# Mutating a nanobody against ribosomal protein bS6

Target, small ribosomal subunit protein bS6 from a Cloacimonadota bacterium: MRNYEMMIIINTDLSEEDIDKTIDGVTNLIKENNGKISDIDRWGKRHLAYPINKKKEAYYYIIYFQIDSEKIIELEKKYKLMENILRYLILISK

Starting nanobody: DVQLVESGGGLVQPGGSLRLSCAASESMSNFNAWAWYRQGPGEQRELVAVIFGERLLVYADSVKGRFTISRDNAKNMVYLLMSNLRPEDTAVYYCNRRTTSPWGQGTQVTVSS

A model of the two together, with the target as the first chain:
């Protein structure tokens, strides 16, 4: 098992409930592959149902987790299919 | 805990440039993620720019093309280069590596119209 960090950027058009479901989907895939979640750090403001002062926010998360390195490719295959994930990058944690 | 000190703010005219600096108390090479936030008058703190690792750079739509985040691990510094500044960029700017970490005092940027 190794320590990883993943930055994930989630569609700004989602409701708060759908964002939570997307994050749950992301973390459940890690757990299903015998990984462990260490922490979830929310970086961006939640996107409101309508803009305040015409500002829009993206939802940015850093997920800290442990998993066997050979499982990373399986995670990435699944994350590429999740349409609510705009971008992701997985890096080894130091 | 990593301590962060923001600097480089000031009064600037529209169209001007500033470089903000964030000094870290420990080696930045230990951490992949760094961000700049800002809080304007009467507004909530908002994410402005993120650097993750060396190459994943993310910007708020309002600053894309005008602001550049960078890091210098040798100097333990994160920078925000701001160009073509507008009055709406007026805010206190903060850097942080985690939202659960303590916030610094920030650095004030004022763009006078």
């Amino acid at each position: 098992m190794r320590n990883y960090e993943m930055m994930i950027i989630i569609n700004t058009d989602l409701s708060e409930e759908d964002i939570d479901k997307t994050i749950d989907g992301v973390t459940n895939l890690i757990k299903e592959n015998n990984g462990k979640i260490s922490d979830i750090d929310r970086w961006g403001k939640r996107h409101l149902a309508y803009p305040i002062n015409k500002k829009k926010e993206a939802y940015y998360y850093i997920i800290y987790f442990q998993i066997d390195s050979e499982k990373i490719i399986e995670l990435e295959k699944k994350y590429k299919l999740m349409e609510n994930i705009l971008r992701y990058l997985i890096l080894i944690s130091k | 805990d990593v301590q962060l000190v923001e600097s480089g703010g000031g009064l600037v005219q529209p169209g001007g440039s500033l470089r903000l600096s964030c000094a870290a108390s420990e080696s930045m090479s230990n951490f992949n993620a760094w961000a700049w936030y800002r809080q304007g008058p009467g507004e909530q703190r908002e994410l402005v720019a993120v650097i993750f690792g060396e190459r994943l750079l993310v910007y708020a739509d309002s600053v894309k093309g005008r602001f550049t985040i960078s890091r210098d691990n040798a100097k333990n510094m994160v920078y925000l280069l701001m160009s073509n500044l507008r009055p709406e960029d007026t805010a206190v700017y903060y850097c942080n590596r985690r939202t659960t970490s303590p916030w610094g005092q920030g650095t004030q940027v004022t763009v006078s119209s």

The site lies mostly on the target's strands, where hydrophobic M7, I62, L89 and L91 sit alongside aromatic W43, Y60 and Y64 and acidic E5, D39 and D41. It extends to the terminal K94. Numbering is sequential along each chain and follows no antibody scheme. Every structure here is predicted, and the binding outcomes are computed from those structures rather than measured.

## Candidate 1: F52R+G53F+T99Q

F52R+G53F+T99Q is predicted to impair binding severely. In the starting nanobody, CDR2's F52 rests on target M7, L89 and L91, G53 grazes L91, and CDR3's T99 hydrogen-bonds to target D41. The candidate has no reliable pose. Putting a charge on a hydrophobic patch is a plausible cause, but no mutation is isolated.

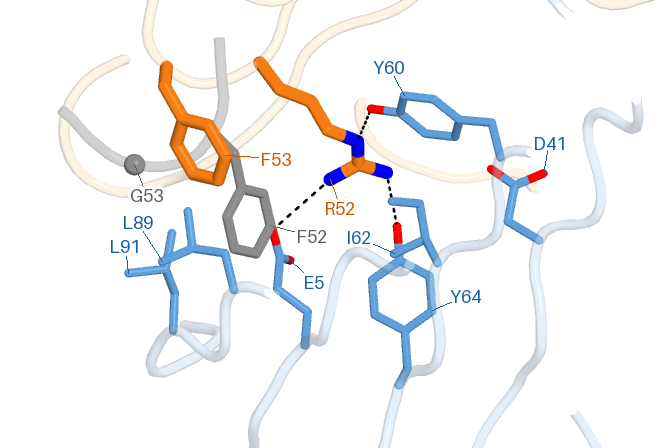
F52R and G53F with target E5, L89 and L91, showing old side chains in gray, new ones in orange and target residues in blue. Throughout, dashed lines are the polar contacts of just the one model drawn; the text goes by what most predictions agree on, which may be fewer bonds.

## Candidate 2: N32Y+A33E+Y59E

The calculation strongly disfavors N32Y+A33E+Y59E and cannot place the nanobody with confidence. In CDR1, N32 originally hydrogen-bonds to target E5 and the I92 backbone, and A33 lies against target W43; CDR2's Y59 skims target Y60. Tyrosine may crowd position 32, and glutamate at 33 may repel target E5.

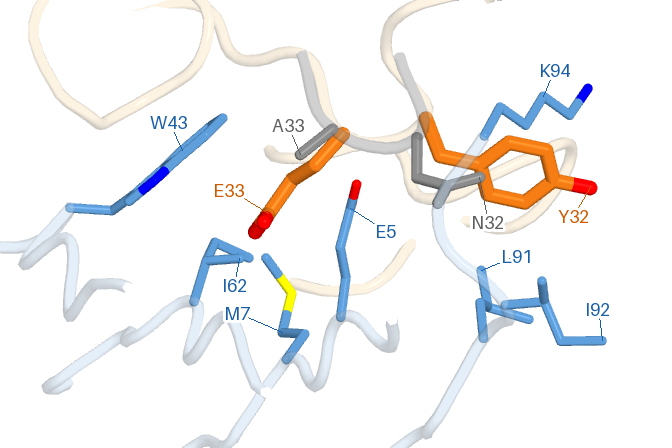
N32Y and A33E laid onto the earlier pose, with target E5, W43 and I92.

## Candidate 3: N96R

N96R leaves predicted binding about the same and is not kept. Both asparagine and arginine at this CDR3 position only brush target W43, which suggests a peripheral role.

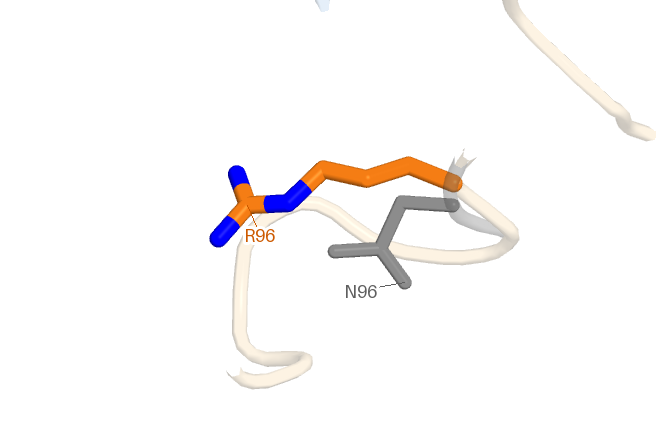
N96R, with no target residue close enough to draw.

## Candidate 4: V50L+G53L+T99K

With V50L+G53L+T99K, the modelled interaction gets much weaker. All three side chains grow: V50 sits against target M7 and W43, G53 near L91, and T99 against D41 and W43. Crowding is possible, but there is no dependable pose to check.

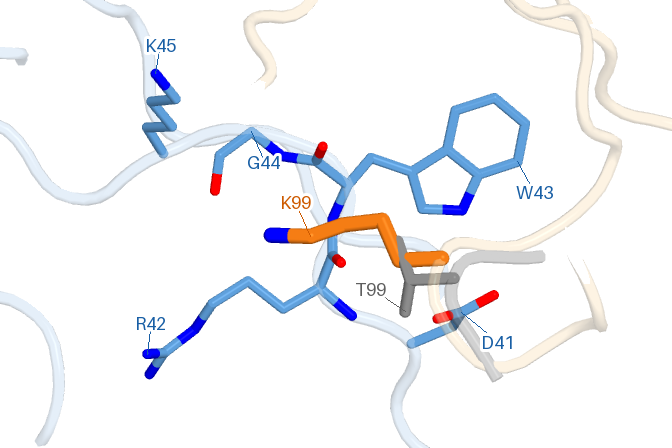
T99K laid onto the earlier pose, with target D41, R42 and W43.

## Candidate 5: N32T+Y59S+R98K

N32T+Y59S+R98K is expected to be a weaker binder. T32 keeps a hydrogen bond to target E5 but loses the one to the I92 backbone. K98 preserves arginine's salt bridge to target D39 but not its hydrogen bond to Y64, while S59 meets target A49. The pose also shifts, bringing binder R55 near the like-charged target R87, so the cost may be shared.

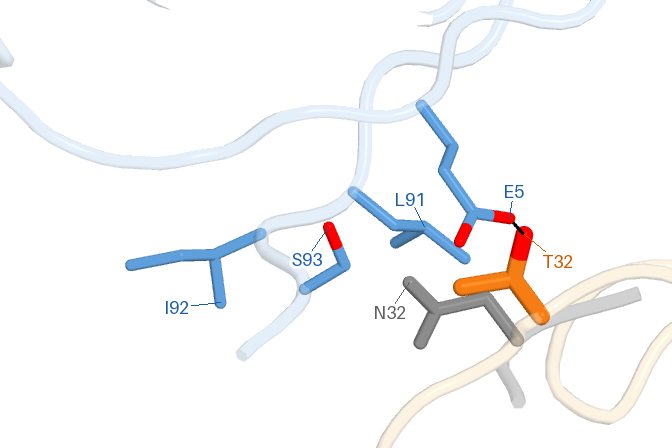
N32T with target E5, L91 and I92.

## Candidate 6: L56I

L56I is predicted to improve binding and gives the new working design. This CDR2 side chain moves from target L89 to M7, where isoleucine's branching close to the backbone may fit better. The pose shifts too: binder N30 gains a backbone hydrogen bond with target K94, and the N32 backbone gains one to target E5, while framework Y37 loses its bond to the target W43 backbone. The benefit may therefore come partly from repositioning CDR1.

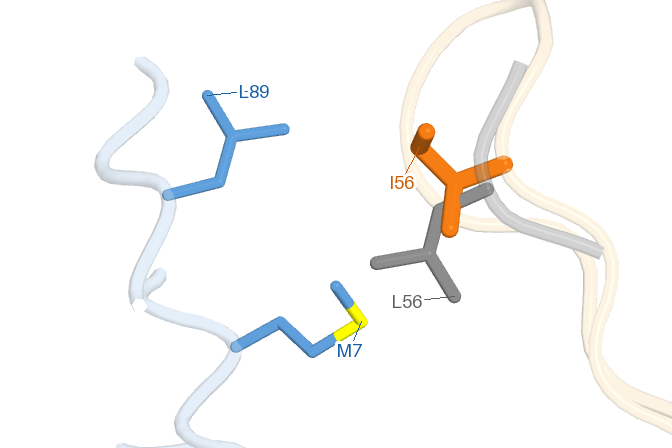
L56I with target M7 and L89, the old binder laid onto the new pose.

## Candidate 7: F31L+V50L+F52V

F31L+V50L+F52V is predicted to bind far more weakly, with no trustworthy pose. In the working design, F31 lies at the interface's edge, V50 touches target W43, and F52 spans target E5, M6, M7, I62, L89 and L91. Valine probably cannot cover that surface, though the other mutations may contribute.

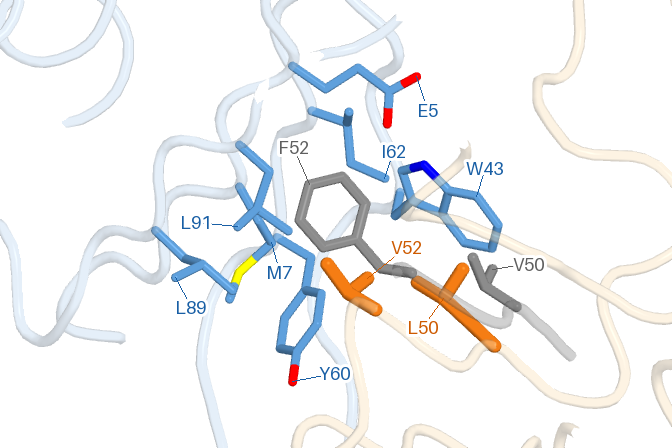
F52V and V50L with target M7, W43, L89 and L91.

## Candidate 8: Y59E

On its own, Y59E is heavily disfavored by the calculation. The residue merely trades a glancing contact with target R46 for one with H47. Elsewhere, binder I56 leaves target M7, and binder A33 and R97 lose their bonds to target E5. The harm appears indirect, and this mutation may also have hurt candidate 2.

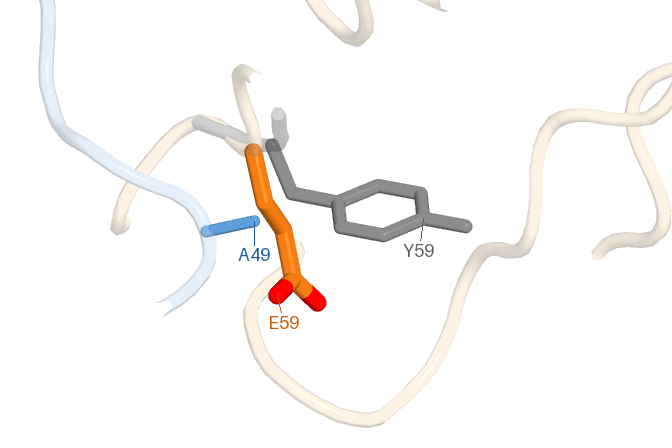
Y59E with target A49, the old binder laid onto the new pose.

## Candidate 9: F31S

F31S makes the modelled interaction much weaker. Neither side chain has much target contact, yet neighboring N30 and A33 lose their backbone hydrogen bonds to target K94 and E5. The phenyl ring may support the CDR1 shape that presents those backbone groups.

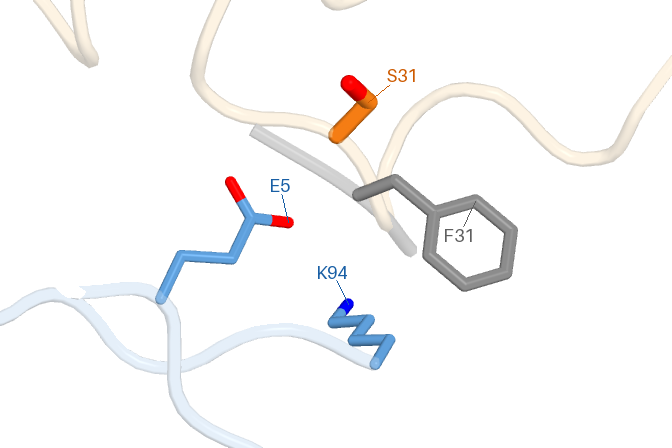
F31S with target E5 and K94.

## Candidate 10: M28I+A33T+R55S

The calculation favors M28I+A33T+R55S, and all three mutations join the working design. T33 keeps alanine's backbone hydrogen bond to target E5, adds a side-chain bond to it, and leans on target W43. Binder N32 and R97 meanwhile lose side-chain bonds to E5. Threonine's hydroxyl and methyl plausibly suit a spot between an acid and a ring. Positions 28 and 55 have no persistent target contact before or after, but their contribution cannot be excluded.

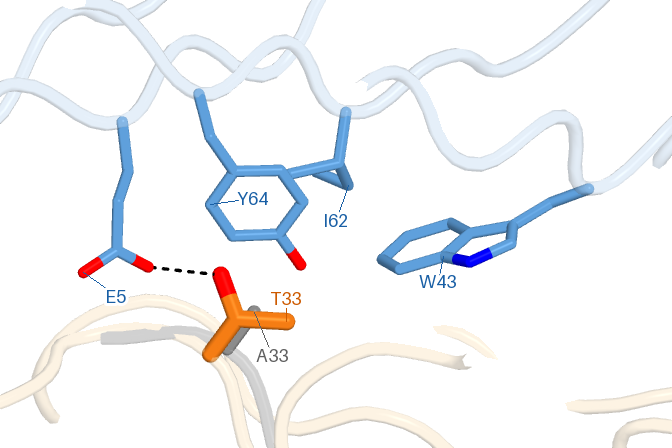
A33T with target E5, W43, I62 and Y64.

## Candidate 11: N30T+F31H+R98F

A much weaker binder is expected from N30T+F31H+R98F. T30 retains the backbone bond with target K94, H31 stays marginal, and F98 rests on target Y64 as arginine does. These nearly unchanged contacts do not explain the loss.

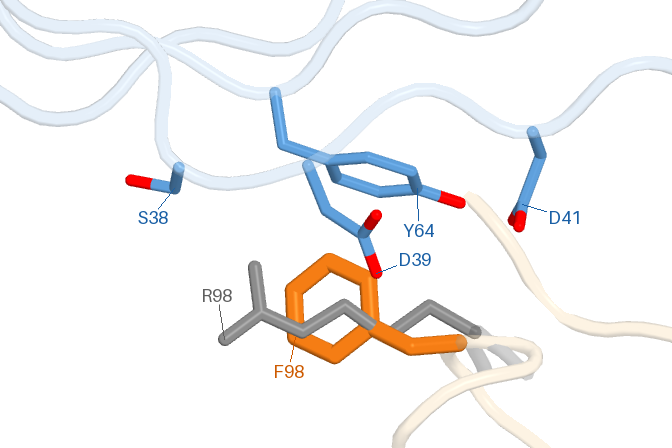
R98F with target D39, D41 and Y64.

## Candidate 12: I56V+V58I+T100S

I56V+V58I+T100S is predicted to bind more tightly and becomes the working design. In CDR2, V58 reaches only target Y60, whereas I58 also reaches W43 and R46. V56 keeps target M7 but releases L89, and CDR3's S100 keeps the hydrogen bond to target D39 with less packing. The extra carbon at 58 may fill a gap, although it is not tested alone.

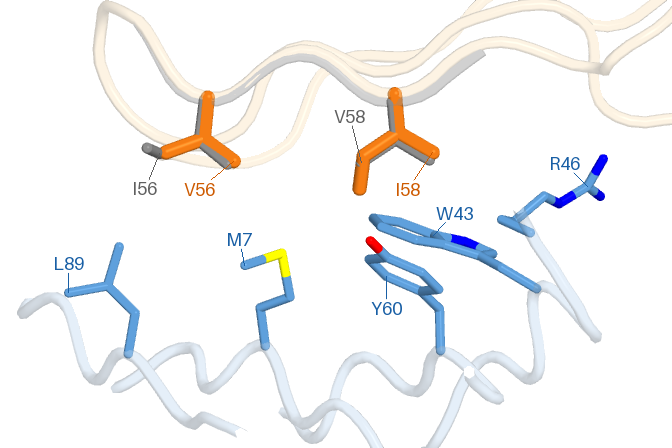
V58I and I56V with target M7, W43, R46 and Y60.

## Candidate 13: N30I+F52S+I58L

N30I+F52S+I58L is predicted to impair binding greatly, and no convincing pose emerges. It alters the residue facing target K94 and the branching against target W43, R46 and Y60. It also replaces F52's ring with a small polar group, probably uncovering the hydrophobic patch around target M7 and L91.

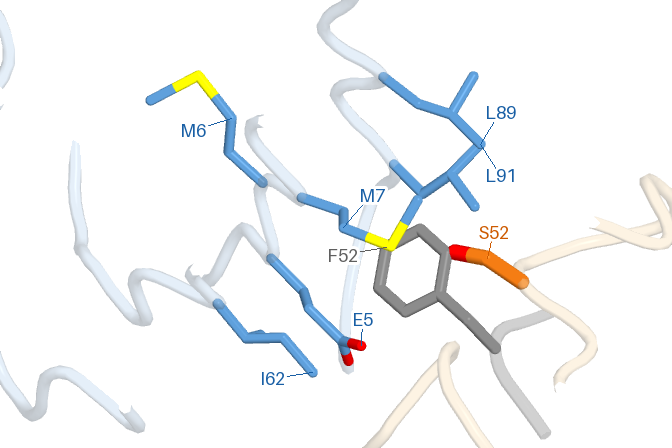
F52S with target M7, I62, L89 and L91.

## Candidate 14: N30S+N32L+R98D

The modelled interaction weakens sharply with N30S+N32L+R98D, leaving the pose uncertain. In the working design, N30 contacts target K94, N32 bonds to target E5 and I92, and R98 lies on target Y64. Leucine may fit poorly at 32, and aspartate at 98 may be repelled by target D39 and D41.

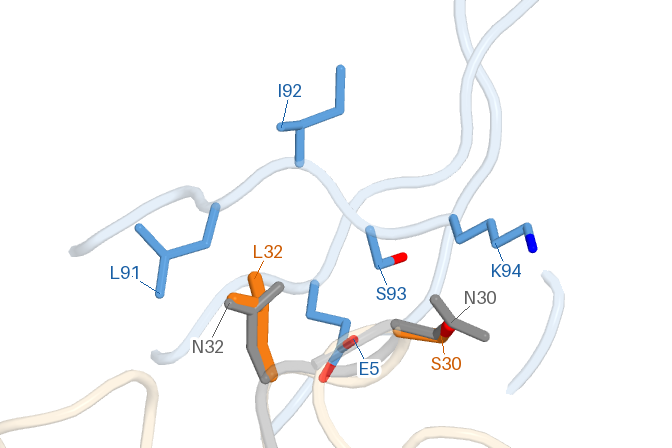
N32L and N30S laid onto the earlier pose, with target E5, I92 and K94.

## Candidate 15: N32A+S55R+T99R

Predicted binding is essentially unchanged by N32A+S55R+T99R, so the working design stays. A32 loses the hydrogen bond to target I92 but keeps its backbone bond to E5 and its packing on E5 and L91. R99 replaces threonine's side-chain hydrogen bond to target D41 with a salt bridge and reaches W43, while R55 approaches the positive target R87. Gains and losses may cancel.

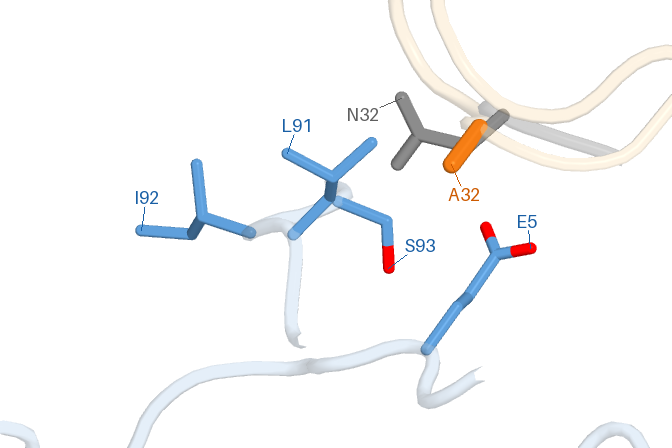
N32A with target E5, L91 and I92.

## Candidate 16: F31H+V56G+I58H

F31H+V56G+I58H is strongly disfavored by the calculation. G56 gives up valine's contact with target M7, and H58 touches target M7 and Y60 but no longer W43 or R46. Reduced hydrophobic packing is a likely cost. H31 remains peripheral, though it may disturb CDR1.

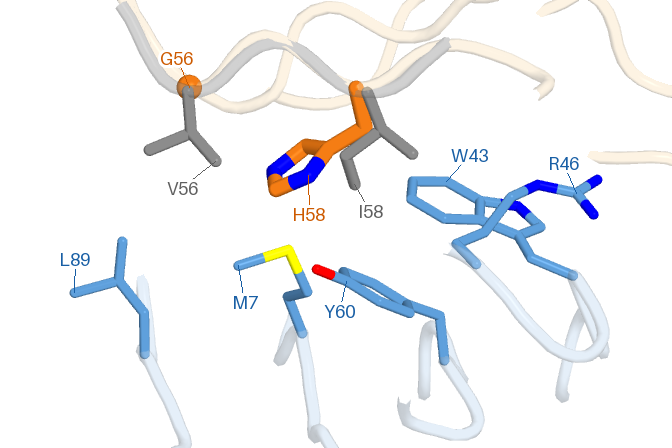
I58H and V56G with target M7, W43, R46 and Y60.

## Candidate 17: T33A+S55D+T99P

T33A+S55D+T99P is predicted to bind more weakly. A33 loses the side-chain hydrogen bond to target E5 and lies against I62 and Y64 instead of W43. P99 touches target D39 and D41 but, lacking both a hydroxyl and a backbone NH, loses threonine's hydrogen bonds to D41. D55 makes no lasting contact. The missing bonds may account for the decline.

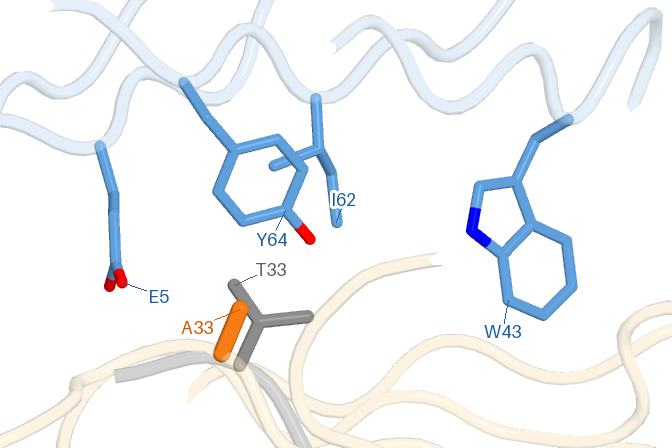
T33A with target E5, W43, I62 and Y64.

## The resulting design

Candidate 12 is the best overall. It carries M28I+A33T+R55S+L56V+V58I+T100S, has a confidently modelled interface, and is predicted to bind far more tightly than the start.

Final sequence: DVQLVESGGGLVQPGGSLRLSCAASESISNFNTWAWYRQGPGEQRELVAVIFGESVLIYADSVKGRFTISRDNAKNMVYLLMSNLRPEDTAVYYCNRRTSSPWGQGTQVTVSS

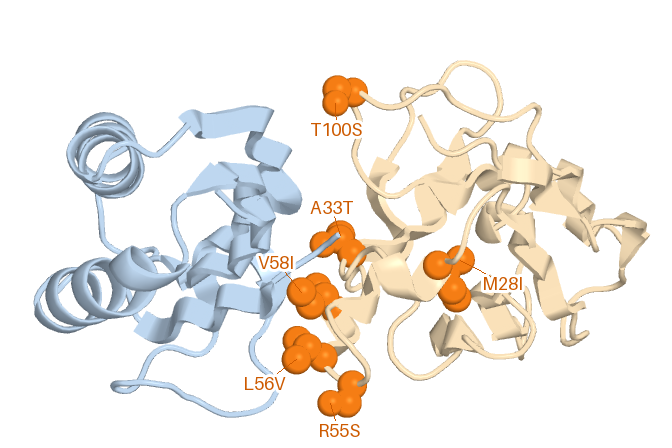
The final complex, with the target pale blue, the binder pale orange and side chains that differ from the start as orange spheres.

## What this target wants

The predictions favor a hydrophobic CDR2 face: F52 over target M7, I62, L89 and L91, valine or isoleucine at 56 against M7, and isoleucine at 58 against W43, R46 and Y60. Binder L47 and V50 also cover target W43.

Around this face, they favor hydrogen-bonding partners for the target's acids: threonine at 33 for E5, a donor at 99 for D41, and a small hydroxyl side chain at 100 for D39. The backbones of binder residues 30, 32 and 97 bond to target K94, E5 and Y64, respectively, and binder R98 rests on Y64.

The clearest mutations to avoid are F31S and Y59E, each strongly disfavored alone despite little direct contact. Combined mutations also argue, less directly, against replacing F52, enlarging positions 32, 50 or 53, stripping the side chain from 56, or placing acidic residues at 33 or 98.